The target was an HTH deoR-type domain-containing protein from Actinomycetes.

Target sequence: MERQHYLIERLSASRGRLTHRRLADELGVTERTIARDIERLTHSGVPITVVPRRGGGATIEDIAPTGLIELNLPEIAVLMASLAAVGPTVSESATSAMNKLATALASSARAR

Starting minibinder: HKTKLEQDIEALENAYAVLKKRLEEIIAMGDSPRVKREKALMEKYISTPEDALAILYKELAAQ

Computed backbone of the complex, before any changes:
């Protein structure tokens, strides 16, 4: 949970690939340890792409979510309010979710 | 007995009130860099239900 949780969060938040060296430096471990952790996460089903190049690199794949949900306007509104109460800056995922909900709300209102 | 439009307006009004109250709470927290970022985001997000309500109020008035 410790190191592997950090890796998932760090790779998910990255705009691009993170090298094994940079991840190792951030965590105070070897690049070999990072490579092994990434292999374990991949075997667990985390969609990580490893790019062969100098210093290595990994990213979580930019793929569509495994499931799509349909939300009506009241549901979008409630989720926005709930997320605002928690704080949309608590993580990059929270900020991203809030942006998506706001876009969906605007689209839903215009579609009337 | 509420129409779908009236239900949507009510949901937006409730969400807007929560967002507005949260913004007021954040304003009261001071001016740290973290608070300033959260304030800016909340000001951005509060405009979406405001704009949506304007659209739905116009629709309601046309009925």

Nothing here was measured; all structures and binding effects are computational predictions.

When the first swap, Y45W, was introduced, the predicted complex was tighter. On the binder's second helix, Tyr45 had rested against the target's Pro88, Met98 and Asn99. Trp45 kept a hydrogen bond to Asn99 and traded its packing there for Thr89 and Thr95, suggesting that the larger ring covered this patch better. Elsewhere, binder Glu59 gained a salt bridge to target Arg112, while binder Leu41 and Ile55 lost contacts. This design became the parent sequence, the running best.

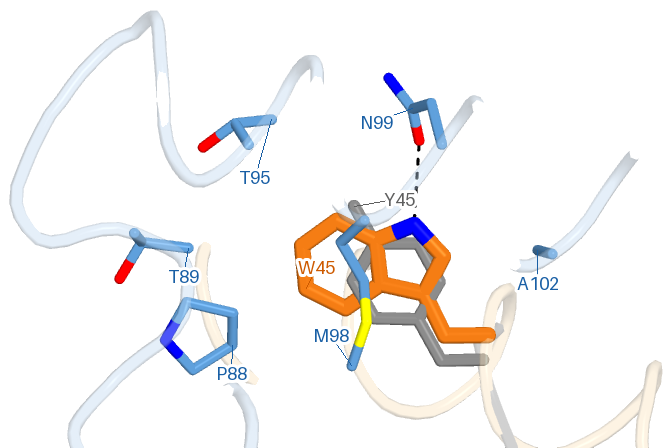
Y45W, with the old side chain in gray, the new one in orange, and target residues including Pro88, Thr95, Met98 and Asn99 in blue. Each close-up shows one of several predicted models, with close polar atoms joined by dashes; the description keeps to bonds found in a majority of the models.

For T48L, a turn further along, predicted binding weakened relative to the parent sequence. Thr48 had touched the target's Ala102, Leu105 and Ala106, whereas leucine reached only Ala102. The more hydrophobic side chain seemed to be the poorer fit, despite new contacts from binder Pro49 and Ile55, and threonine stayed.

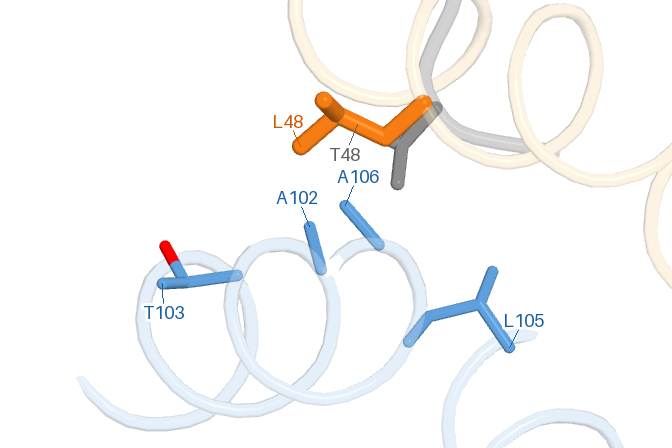
T48L beside target Ala102, Leu105 and Ala106.

In silico, D8Y lowered affinity for the target and was dropped. On the binder's first helix, Asp8 had leaned on target Leu73, and tyrosine added Pro74. That extra packing did not explain the decline. Losing a negative charge near target Arg112, Asp8's salt-bridge partner in the starting design, may have mattered.

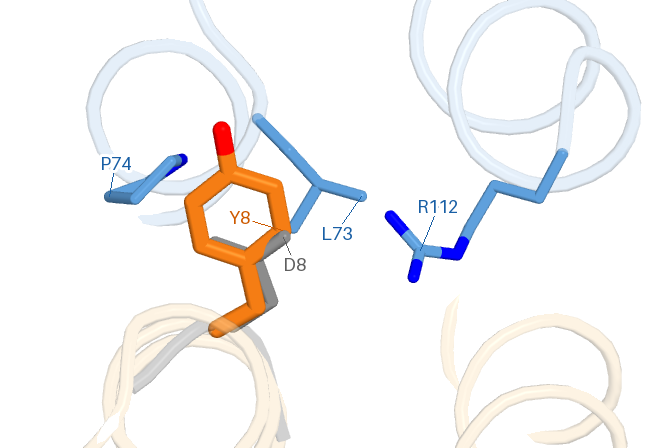
D8Y with target Leu73, Pro74 and Arg112.

With P49F in the second helix, the modelled complex was tighter. Pro49 had met only the target's Leu105, while phenylalanine also reached Ala77 and Met80, plausibly filling hydrophobic space that proline left open. Binder Trp45, Ala52 and Ile55 picked up target Met80, Leu105 and Ala109 respectively, though binder Thr48 lost target Ala106. The swap joined Y45W in the parent sequence.

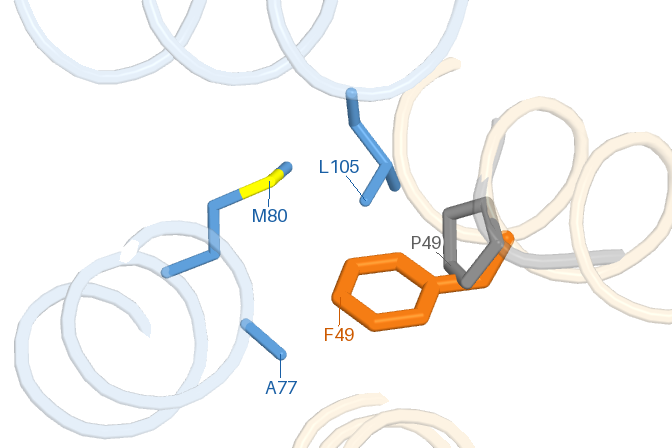
P49F with target Ala77, Met80 and Leu105.

The next trial was A40S, and the prediction was unchanged binding. Neither alanine nor serine made lasting contact with the target from this second-helix position, so the added hydroxyl presumably had no partner there. Alanine was retained.

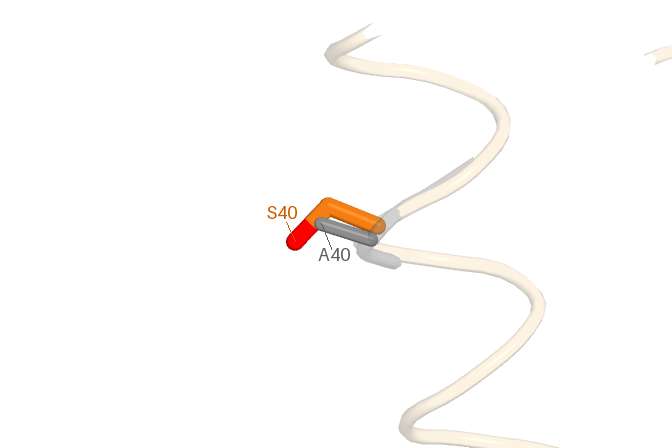
A40S, with no target residue close enough to draw.

By computation, I26V raised affinity. This first-helix position had no steady contact with the target before or after being shortened by a carbon. Binder Glu38 did gain packing against target Pro88, so the effect may have been indirect, but the contacts offered no firm explanation. Val26 was carried forward.

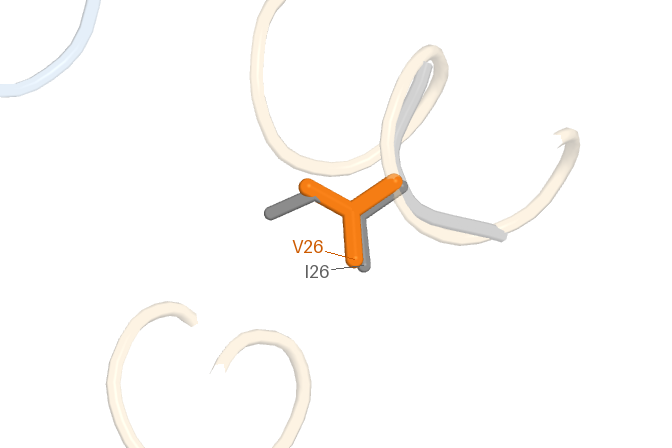
I26V, with no target residue within drawing range.

When V18Y went into the first helix, the predicted complex was weaker. Val18 had sat against target Ala81, and tyrosine extended to Ala85 as well, but binder Trp45 lost its contact with target Thr95. The bulky ring may have disturbed how the binder settled on the target, and it was not kept.

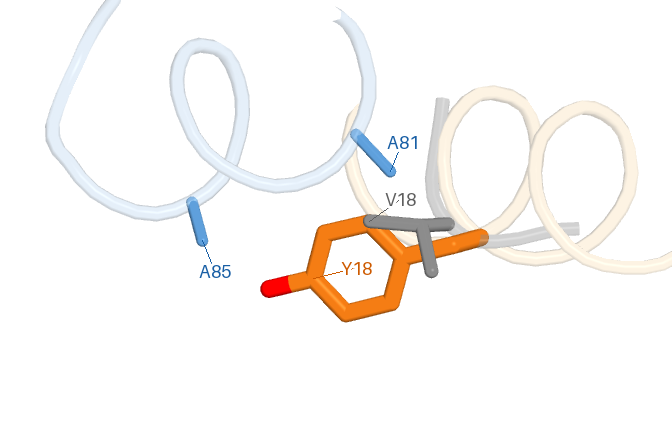
V18Y beside target Ala81 and Ala85.

For S47K, computed binding was about level with the parent sequence. Neither serine nor the long, positively charged lysine engaged the target from this spot on the second helix, which probably explained the indifference. Serine stayed.

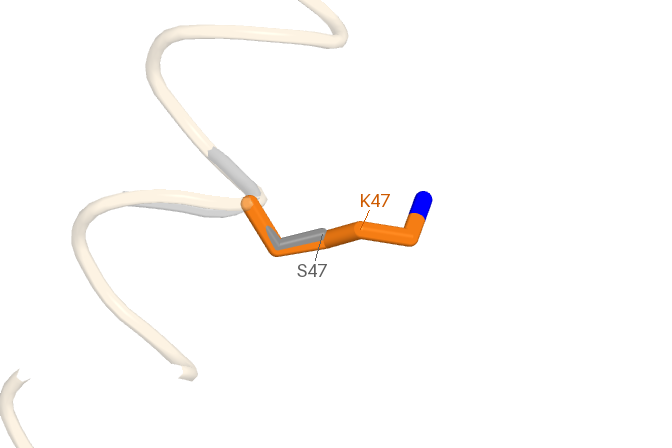
S47K, with no target residue near enough to show.

In silico, A15G left affinity about the same and was not adopted. Ala15, on the first helix, had nestled against target Ala77, while glycine only grazed Ala77 and Ala81. Binder Ala52 and Glu59 also lost packing against target Leu105 and Arg112 respectively. The alanine's methyl group appeared dispensable.

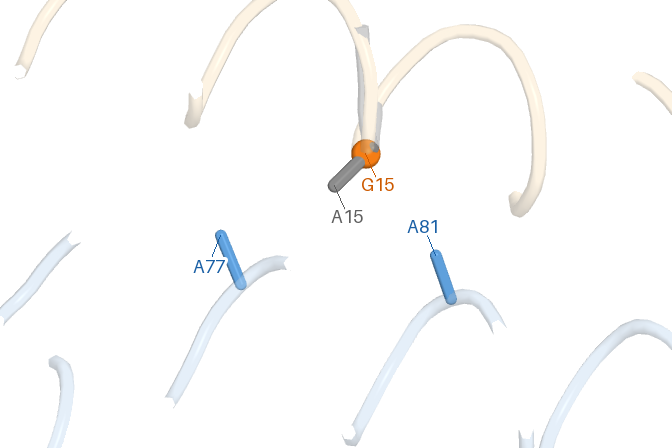
A15G with target Ala77 and Ala81.

Once W45N was introduced, the modelled complex was far weaker. Trp45 had spanned the target's Met80, Pro88, Thr95 and Met98 and hydrogen-bonded to Asn99. The small, polar asparagine held on to only the methionines, and a salt bridge from binder Arg37 to target Glu92 vanished too. Binder Leu41 and Met42 took up contact with target Pro88, but apparently could not replace the broad ring. Tryptophan remained.

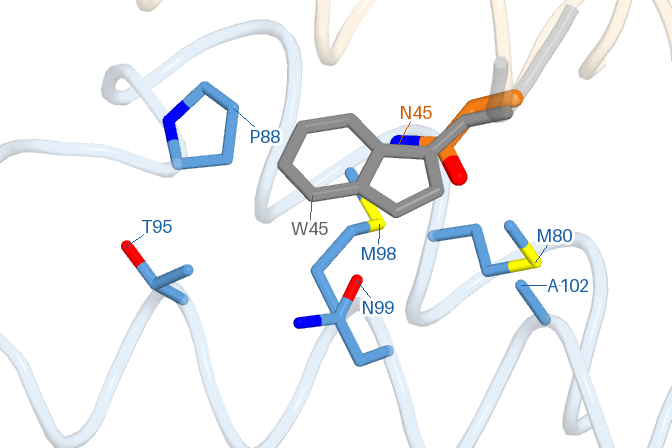
W45N with target Met80, Pro88, Thr95, Met98 and Asn99.

For E38H, predicted binding fell below that of the parent sequence. From the second helix, Glu38 had lain against Pro88 and Thr89 in a target loop, hydrogen-bonding to Thr89. Histidine touched the loop's Gly87 and Pro88 without that bond, and binder Trp45 lost target Pro88. Those losses likely outweighed new contacts from binder Met29 and Leu41, and the swap was discarded.

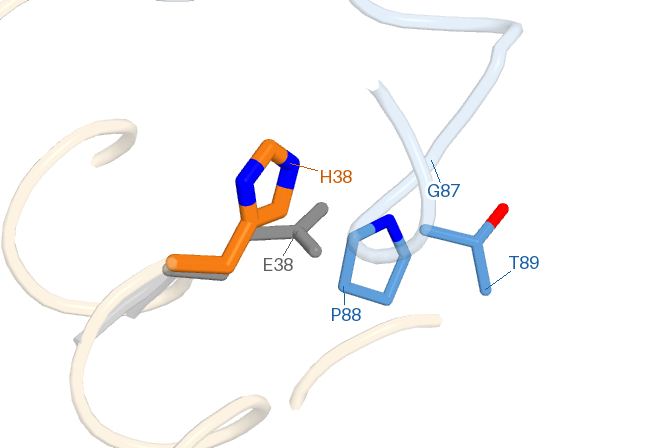
E38H beside target Gly87, Pro88 and Thr89.

The swap E59S was not expected to alter affinity appreciably. Near the end of the second helix, Glu59 had packed against target Arg112 and formed a salt bridge with it, while serine made no sustained contact. The bridge seemed to contribute little, as is common for charge pairs exposed to water. The parent sequence stood.

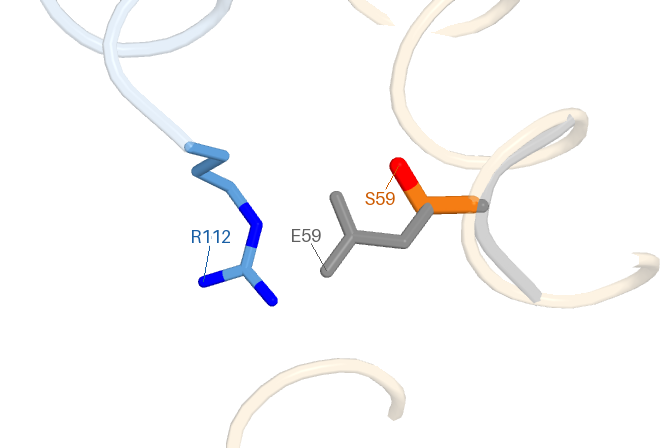
E59S with target Arg112.

When E38N was tried, the computed complex was weaker. The shorter, neutral asparagine gave up both the packing on the target's Pro88 and Thr89 and the hydrogen bond, perhaps for lack of reach. Binder Leu41 gained target Thr95, but glutamate kept its place.

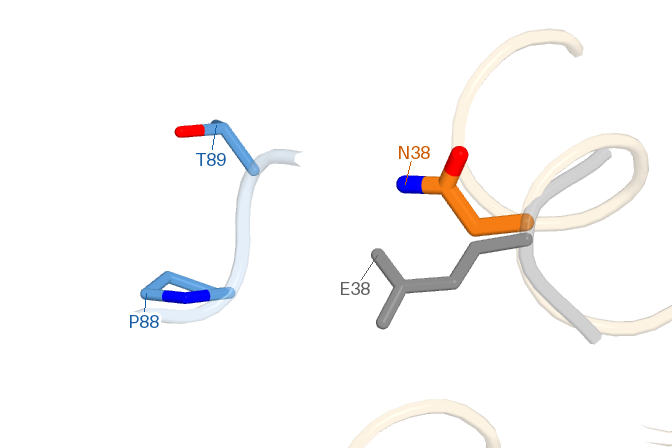
E38N with target Pro88 and Thr89.

For E59Y, the prediction was far weaker binding than the parent sequence. Tyrosine met target Leu73 instead of Arg112, and the binder shifted position. Binder Asp8 lost target Leu73 and its salt bridge to Arg112, and binder Ala11 lost target Pro74, while binder Leu12 found new contacts. Since serine had been tolerated here, the likely problem was the bulky ring and accompanying shift, more than the missing charge. The swap was rejected.

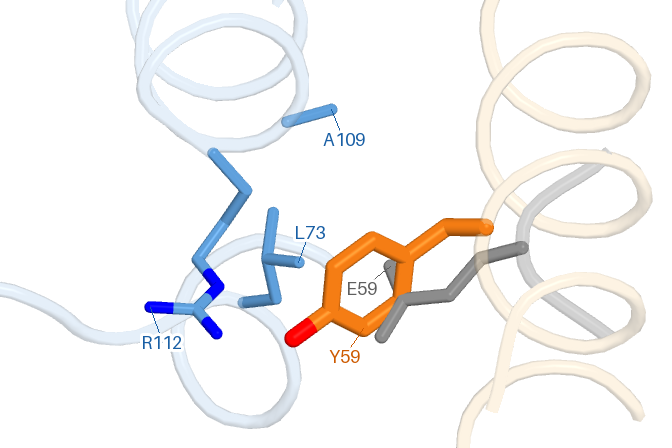
E59Y, with the old binder laid onto the new pose, beside target Leu73, Ala109 and Arg112.

In silico, E38Q lowered affinity and was set aside. Glutamine, close to glutamate in shape, preserved both packing and hydrogen bonding with target Thr89 but lost Pro88, while binder Leu41 again gained target Thr95. The hydrogen bond alone thus seemed insufficient. Together with histidine and asparagine, this suggested a need for glutamate's charge, its hold on both loop residues, or the combination.

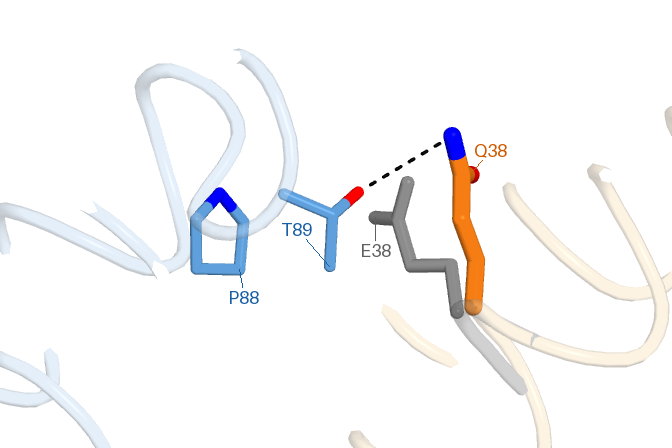
E38Q with target Pro88 and Thr89.

With A15L in place, the predicted complex was far weaker. Leucine reached beyond target Ala77 to Met80 and Ala81, but binder Leu19, Trp45 and Thr48 lost target Ala84, Met80 and Leu105 respectively. Given that glycine had been tolerated, this looked like a tight spot where a larger side chain pried neighboring contacts apart. Alanine stayed.

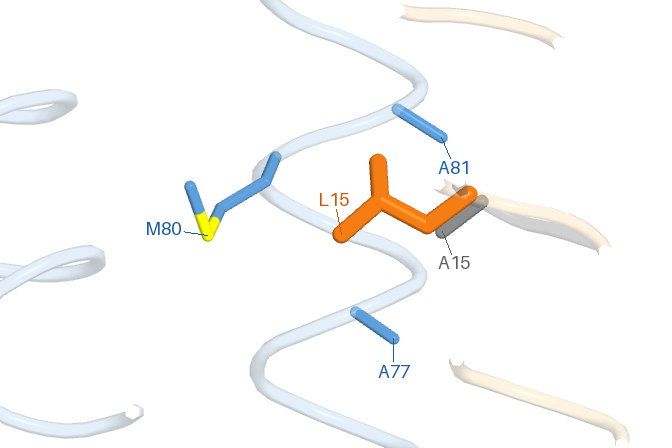
A15L with target Ala77, Met80 and Ala81.

The best design overall carried Y45W, P49F and I26V. Its interface was modelled with confidence, and it was predicted to bind far better than the starting design.

Final sequence: HKTKLEQDIEALENAYAVLKKRLEEVIAMGDSPRVKREKALMEKWISTFEDALAILYKELAAQ

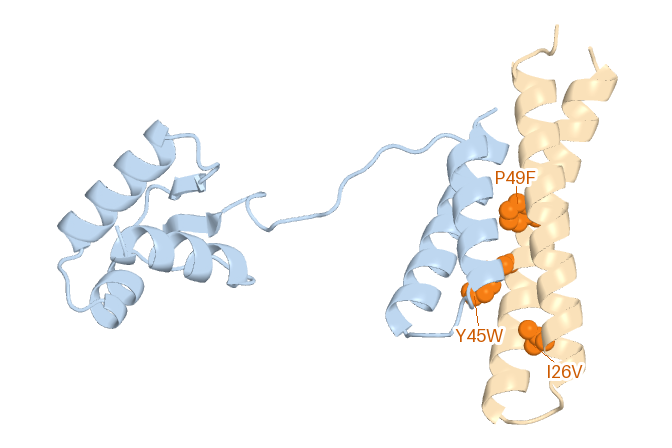
The final complex, with the target in pale blue, the binder in pale orange, and the side chains changed by Y45W, P49F and I26V as orange spheres.

For this target, the predictions favored large aromatics at binder positions 45 and 49: tryptophan across the target's Met80, Pro88, Thr95 and Met98, with a hydrogen bond to Asn99, and phenylalanine against its Ala77, Met80 and Leu105. They preferred glutamate at binder position 38, facing the target's Pro88 and Thr89, and a small side chain at position 15. On the binder, Asp8, Val18 and Thr48 each beat the one larger replacement tried, and Val26 helped from outside the interface, while serine at 40 or 59 and lysine at 47 made little difference.

The predictions disfavored shrinking binder Trp45 to asparagine, crowding position 15 with leucine and putting tyrosine at 8, 18 or especially 59. Touching more of the target was not enough: added bulk appeared to pay only where there was room for it alongside the contacts that mattered.